Designing a helical minibinder against a bacterial DUF4214 domain

A binder for this bacterial DUF4214 domain-containing protein has to cover aromatic and aliphatic side chains that lie among charged and polar ones. Burying the nonpolar surface is favorable, but stripping water from a nearby charge is costly unless the binder supplies a partner. The starting design approaches this problem with two helices and 71 residues.

Target sequence: MHYLTKIYNASFKRLPDPDRLRYWISNFSSGKDDERAVASSFLASAEFKERYGEDVSNESYVNTLYINVLGRGPDEPSLIYWLCQLNTGSETRYEVLLGFSESS

Starting design: SREEELRELRALLAENREIRQILQDAIGEEEAKARRRPSKSTRLRIVIYKLMLGIARRFIRVLQGMIAIVQ

Co-folded model of the target and the binder:
Amino acid sequence: MHYLTKIYNASFKRLPDPDRLRYWISNFSSGKDDERAVASSFLASAEFKERYGEDVSNESYVNTLYINVLGRGPDEPSLIYWLCQLNTGSETRYEVLLGFSESS
Amino acid sequence: SREEELRELRALLAENREIRQILQDAIGEEEAKARRRPSKSTRLRIVIYKLMLGIARRFIRVLQGMIAIVQ
Repeated sequence: MHYLTKIYNASFKRLPDPDRLRYWISNFSSGKDDERAVASSFLASAEFKERYGEDVSNESYVNTLYINVLGRGPDEPSLIYWLCQLNTGSETRYEVLLGFSESS
Repeated sequence: SREEELRELRALLAENREIRQILQDAIGEEEAKARRRPSKSTRLRIVIYKLMLGIARRFIRVLQGMIAIVQ
């Protein structure tokens, strides 16, 4: 494992300090990095796993995603839709996140 | 000591408030870009920053509670 990749993974066990965060955002916002690889590394971080990871129920994941991204909970039809997609394996959690980013 | 603990908690709180501001600014910039030229990349960055913002807001609430207990 490359040293820089290990640092990225470790940096998301908790939020980076402000200087590291500014540097990370500069790279992420500039388009220099592979955006999907960076997003995947964020989703794999220990802090993200605690709140959004595989050990969290699909219902909890969808609710938390709605609250943080849209500022509201899902209505029941929307919740049922996303739960169906996740529970059947039609969509992964990463694909649901992408769908949110494309529909908002 | 209690005084040392408060100092450390307040430093952590100030740090997370700065993180919150950095993320809010980054979101604002990406939203401005999205209004001019929507893209999947801009939308993905906004979502990621908002998830990070949620984490920072939680840490602020936790730290505020810890400071209130220690005071």

All structures and binding outcomes here are computed predictions, and none has been measured. Each design is made from, and compared with, the current lead, which at first is the starting design. Edits always refer to binder positions.

Design 1. With N16Q, I19T, K50E and L51Y, the design scores below the current lead. On helix 1, Thr19 keeps the target's Leu21 but loses Leu15 and Pro18, while Gln16 only grazes the target. On helix 2, Glu50 gives up lysine's hydrogen bond to the backbone of target Val69, and Tyr51 loses target Leu65. Thinner nonpolar packing is a plausible cause, though no single edit can be blamed.

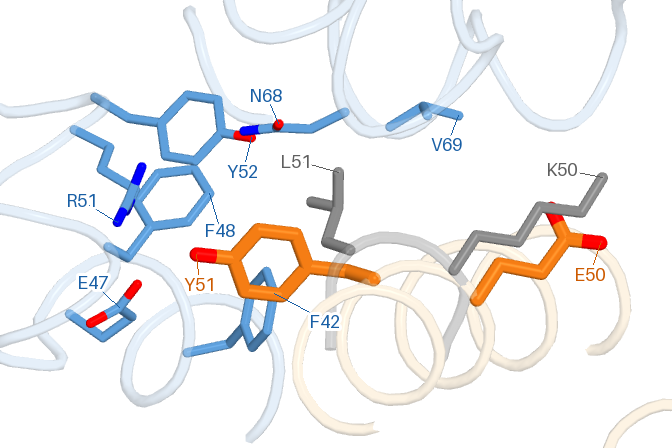
L51Y and K50E near target Phe42, Tyr52 and Val69, with old side chains in gray, new ones in orange and target residues in blue. Throughout, dashed lines are the polar contacts of just the one model drawn; the text goes by what most predictions agree on, which may be fewer bonds.

Design 2. E15F and I55L leave the score about level. Phe15 adds the target's Leu15 and Asp17 to an existing contact with Pro18, and Leu55 trades target Phe42 for Arg51. The new nonpolar contacts are partly with charged residues, which may limit their worth. The edits are not kept.

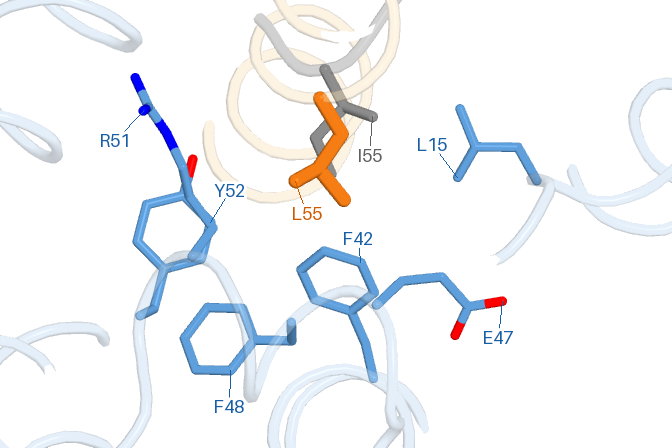
I55L with target Leu15, Phe42 and Arg51.

Design 3. Together, R45F, Y49L, R58E and Q64E are predicted to be harmless, but no improvement. Phe45 loses a salt bridge to target Glu35 and spreads onto Trp24 and Ile25, whereas Leu49 retains only Ile25. Glu58 turns a like-charge encounter with target Arg51 into a salt bridge, and position 64 stays out of contact. Gains and losses may cancel, and the current lead stands.

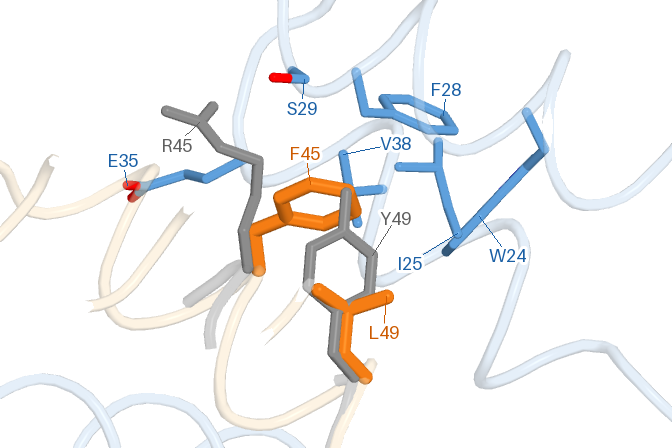
R45F and Y49L with target Trp24, Ile25, Phe28 and Glu35.

Design 4. The pair I22M and S41G scores about the same as the current lead and is set aside. Met22 covers the target's Pro18, Leu21 and Arg22 just as isoleucine does. Gly41 loses serine's hydrogen bond to target Glu35, which suggests that this bond is dispensable.

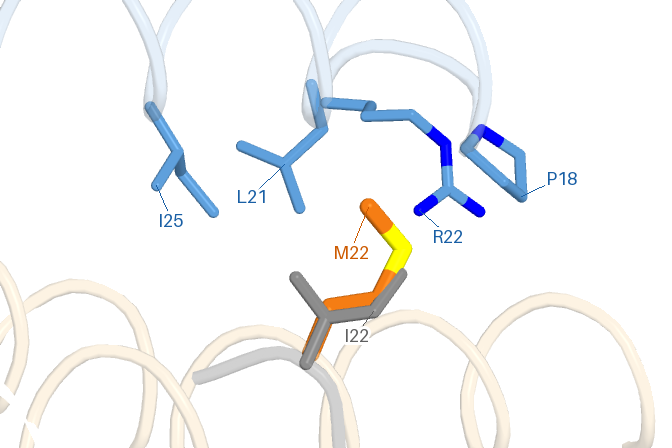
I22M with target Pro18, Leu21 and Arg22.

Design 5. R43K and Y49F make no clear difference to the score and are not adopted. Lys43 loses arginine's hydrogen bond to the backbone of target Glu102. Phe49 cannot bond to target Ser29, but its ring still lies against Trp24, Ile25 and Phe28. The tyrosine hydroxyl appears to add little here.

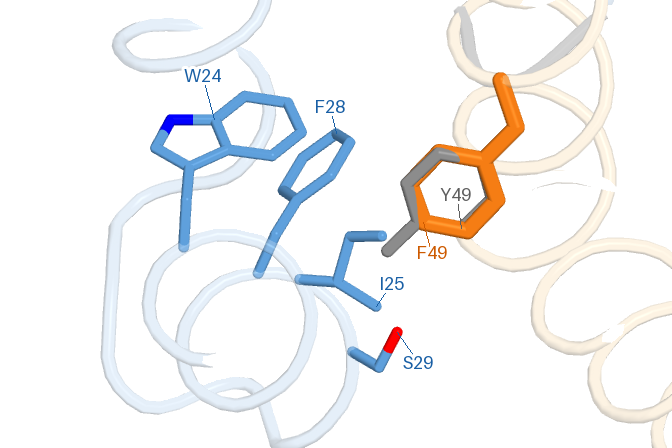
Y49F with target Trp24, Ile25, Phe28 and Ser29.

Design 6. The design carrying R45Q and I48R is inferior by the score. Ile48 sits among the target's Phe28, Ala39, Phe42 and Leu97, whereas Arg48 only brushes Ala39 and Phe42. A charged group is probably a poor fit for this hydrophobic pocket. Gln45 also loses the salt bridge to target Glu35, although Design 3 tolerates that loss.

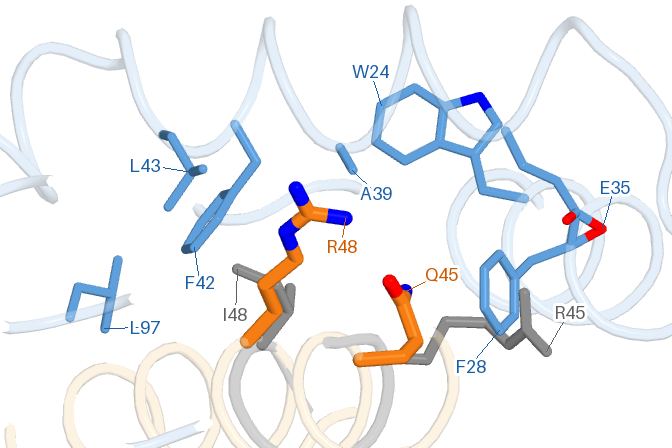
I48R and R45Q with target Phe28, Glu35, Phe42 and Leu97.

Design 7. After E18Q and I55V the score is essentially unchanged, so the current lead remains. Gln18 stays on target Pro18 without the salt bridge to Arg22. Val55 keeps target Leu15 and exchanges Phe42 for Glu47 and Phe48. As in Design 2, one aliphatic residue seems about as good as another at position 55.

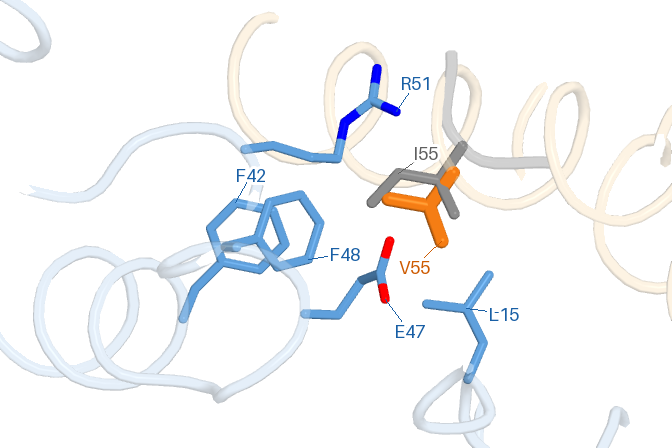
I55V with target Leu15, Phe42, Glu47 and Phe48.

Design 8. R58V with F59Q scores above the current lead. Val58 still contacts target Arg51 but no longer brings a positive charge to it. Where Phe59 rests on target Leu15, Gln59 reaches Tyr8, Phe12 and Lys13, and hydrogen-bonds to Tyr8 and the Arg14 backbone. Relief of repulsion and a better match to this loop could both contribute. Both edits are carried forward.

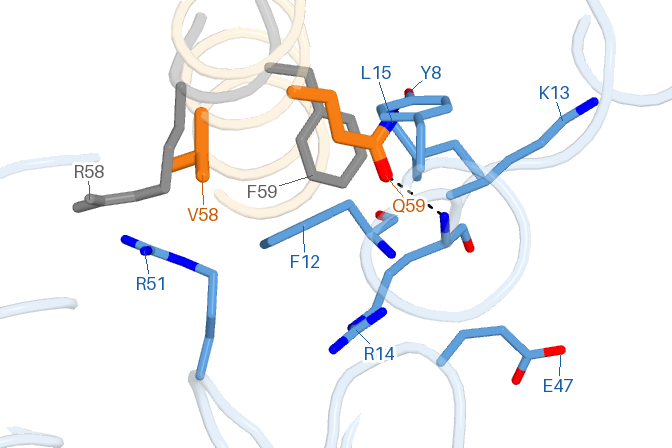
F59Q and R58V with target Tyr8, Phe12, Lys13, Arg14 and Arg51.

Design 9. L23E and V62K are jointly predicted to be harmful. Glu23 stays against target Leu21 and gains a salt bridge to Arg51, while Lys62 stays against target Phe12. Both edits put a charge on a nonpolar contact, and the cost of shedding water may outweigh the new ion pair. Binder Ile19 also loses target Pro18.

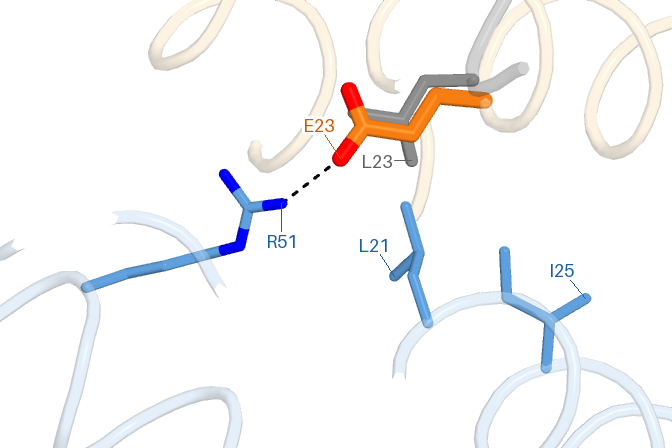
L23E with target Leu21, Ile25 and Arg51.

Design 10. Combining L44F and R45K puts the design below the current lead. The bulkier Phe44 reaches target Phe28 and Ser101 but leaves Glu35, and Lys45 swaps the Glu35 salt bridge for a hydrogen bond to the Ser29 backbone. Neighboring binder Ile48 loses target Leu97, so the new ring may disturb the packing around it.

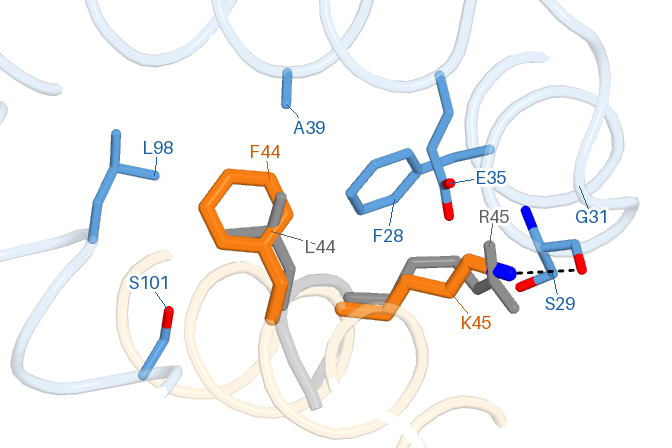
L44F and R45K with target Phe28, Ser29, Glu35 and Leu98.

Design 11. N16Q, S41A, R57E and Q59P score level with the current lead and are not retained. Gln16 and Pro59 both give up hydrogen bonds to target Tyr8, though Pro59 still lies against Tyr8 and Phe12. Ala41 touches target Glu35 without bonding to it, and position 57 makes no lasting contact. The hydrogen bonds of Gln59 are therefore unlikely to be the whole explanation for Design 8.

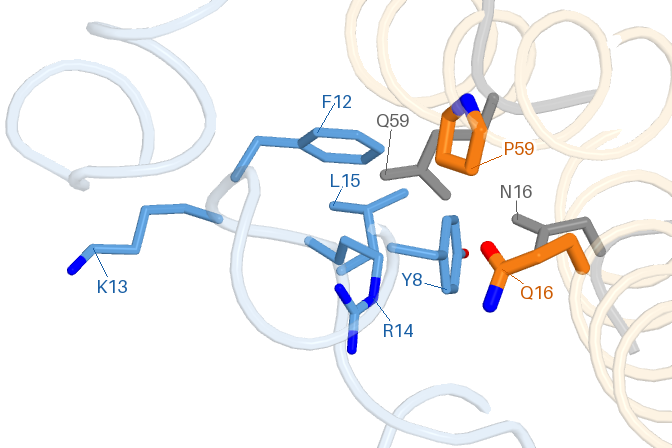
Q59P and N16Q with target Tyr8, Phe12 and Arg14.

Design 12. M52I and I55E yield a design far superior by the score. Ile52 keeps the target's Trp24 and Phe42 and exchanges Leu15 for Phe48, placing a branched side chain among aromatic rings. Glu55 stays on target Leu15, forms a salt bridge with Arg51 and hydrogen-bonds to Asn68. An acid seems well placed here, although the two edits are not separated. This design becomes the current lead.

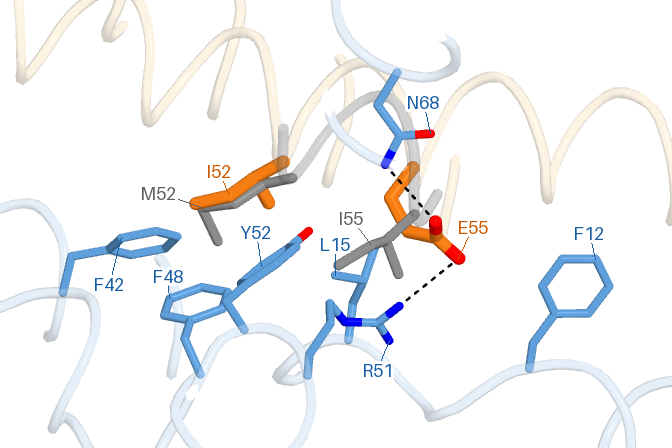
I55E and M52I with target Phe42, Phe48, Arg51 and Asn68.

Design 13. The set N16Q, S41L, R45Y and V62A is predicted to be helpful. Leu41 replaces serine's hydrogen bonds with packing against the target's Asp33, Glu35 and Val38. Tyr45 keeps arginine's contacts with target Phe28, Ser29 and Val38, and of its backbone hydrogen bonds retains the one to Phe28. Gln16 loses the bond to target Tyr8, and Ala62 still meets Phe12. Better nonpolar coverage around Val38 may explain the gain, and all four edits pass into the current lead.

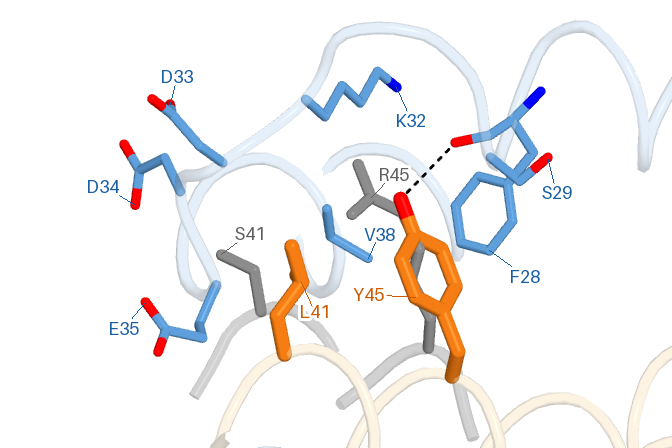
R45Y and S41L with target Phe28, Asp33, Glu35 and Val38.

Design 14. With K40L, I48L, G54S and E55H, the score falls far below the current lead. His55 hydrogen-bonds to target Arg51 but forms no salt bridge, and Leu48 keeps target Phe42 while losing Phe28 and Leu97. Ser54 gains a hydrogen bond to target Asn68, and Leu40 adds a contact with Glu102. These additions apparently cannot repay the lost charge pairing and looser core.

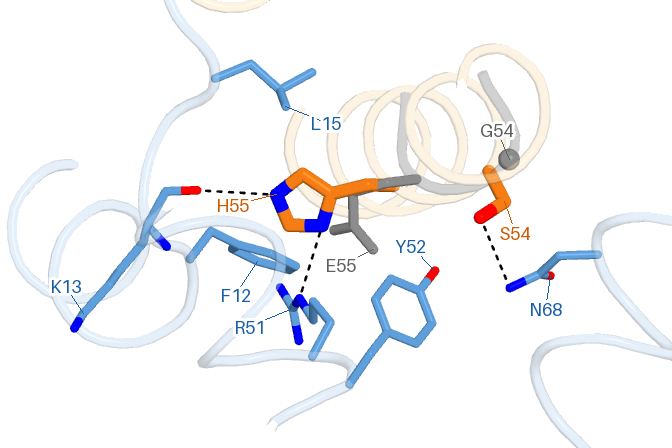
E55H and G54S with target Lys13, Arg51 and Asn68.

Design 15. I22Q and A62M are predicted to be very harmful. Gln22 retains only target Pro18, losing Leu21 and Arg22, while Met62 meets target Phe12 as alanine does. Since methionine is tolerated at position 22 in Design 4, that position probably needs a nonpolar side chain. The contacts alone do not account for so large a drop.

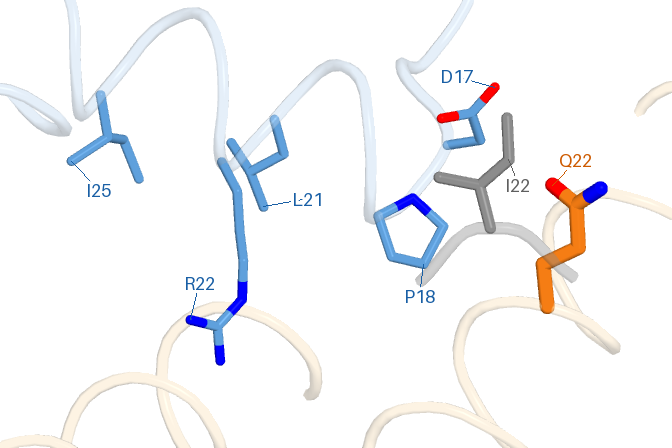
I22Q with target Pro18, Leu21 and Arg22.

Design 16. L12A, I19F, E55V and A56V together are far inferior by the score. Val55 contacts the target's Phe48, Arg51 and Tyr52 but cannot pair with the arginine's charge, a likely contributor. Phe19 extends onto target Pro16 and Asp17, Ala12 stays on Tyr8, and Val56 loses alanine's faint contact with Leu15. Binder Glu5 also loses hydrogen bonds near the target's N-terminus.

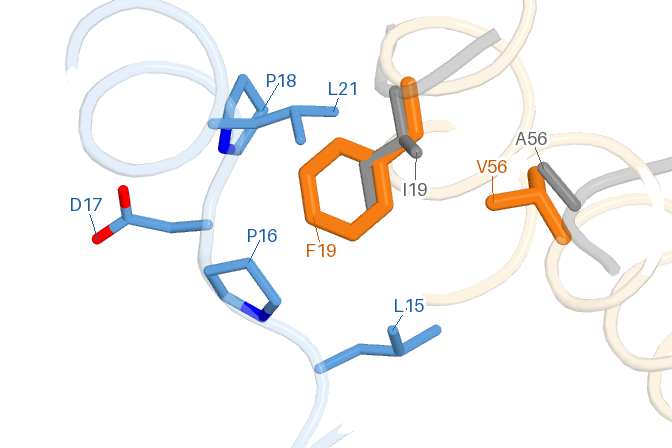
I19F and A56V with target Leu15, Pro16, Asp17 and Pro18.

Design 17. The design with Q16H, A26L, A56V and L63P scores far below the current lead. His16 gains a hydrogen bond to target Tyr8, Leu26 and Pro63 keep their contacts with target Ile25 and Tyr8 respectively, and Val56 again has no stable partner. These contacts explain little. Proline may distort helix 2, and binder Glu5 again loses bonds to the target's N-terminal segment.

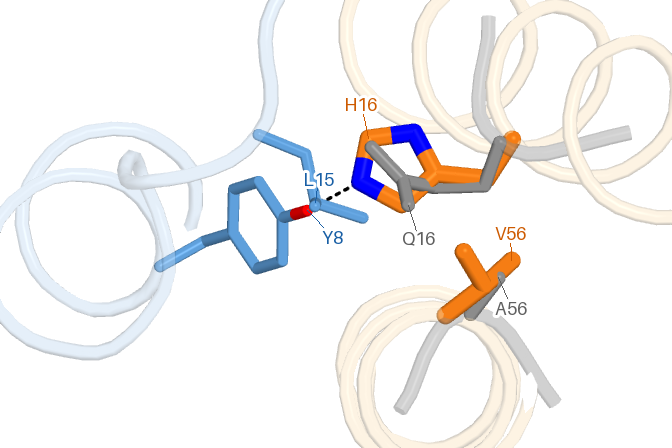
Q16H and A56V with target Tyr8 and Leu15.

Design 18. E18A and I52V are predicted to be harmless, with no gain that would displace the current lead. Ala18 drops the salt bridge to target Arg22, which also seems expendable in Design 7. Val52 loses target Trp24 but keeps Phe42 and Phe48, so a smaller branched residue appears sufficient.

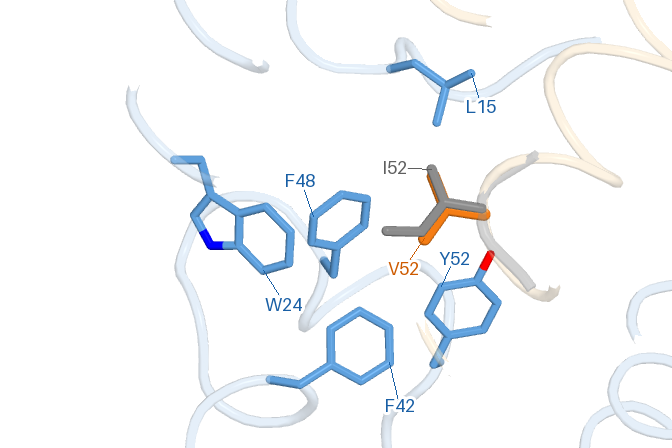
I52V with target Trp24, Phe42 and Phe48.

Design 19. Q16N, Y45R, I52M and E55I restore four starting residues, and the result is far inferior by the score. Asn16 regains its bond to target Tyr8. Arg45 bonds to more of the target backbone but leaves Val38, Met52 loses target Phe42, and Ile55 lacks the Arg51 salt bridge. The drop is consistent with Designs 12 and 13, though it cannot apportion the credit.

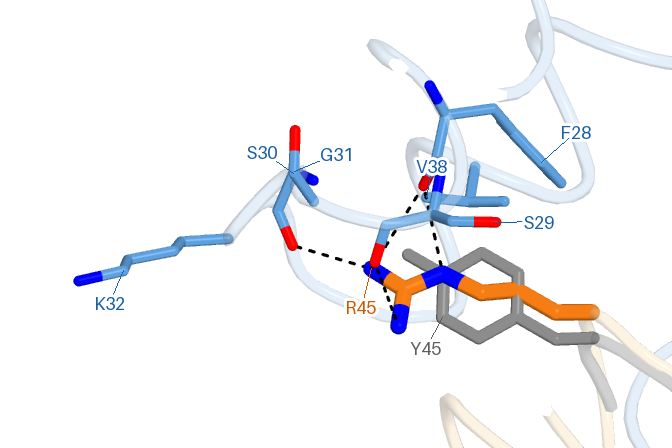
Y45R with target Phe28, Ser29, Gly31 and Val38.

The best design overall is Design 13, which carries N16Q, S41L, R45Y, M52I, I55E, R58V, F59Q and V62A. It scores far above the starting design, and its interface is predicted with confidence.

Final design: SREEELRELRALLAEQREIRQILQDAIGEEEAKARRRPSKLTRLYIVIYKLILGEARVQIRALQGMIAIVQ

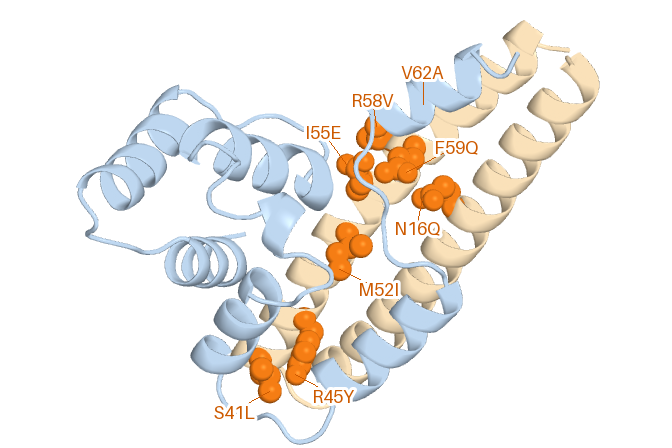
The final complex, with the target in pale blue, the binder in pale orange and side chains that differ from the start as orange spheres.

The predictions favor a nonpolar core on helix 2, though every inference here rests on edits made in groups. Binder Leu44, Ile48, Leu51 and Ile52, with valine tolerated at 52, cover the target surface around Phe28, Val38, Phe42, Phe48 and Leu97. Leu41 and Tyr45 extend this coverage, and an aromatic ring at 49 lies on target Ile25 and Phe28. On helix 1, aliphatic side chains at 19, 22 and 23 suit the patch around target Pro18 and Leu21.

At the polar edge, the predictions favor glutamate at binder position 55, paired with target Arg51. Every design that removes it scores far lower, whereas designs that bridge to Arg51 from 23 or 58 show no gain. They also favor a neutral residue at 58, glutamine at 59 against target Tyr8 and Phe12, and a small residue at 62. The salt bridge from binder position 18 appears optional. The changes to avoid, by these predictions, are charged or polar side chains at 19, 22, 23 and 48, aromatic replacements at 44 and 51, and possibly valine at 56 or proline at 63.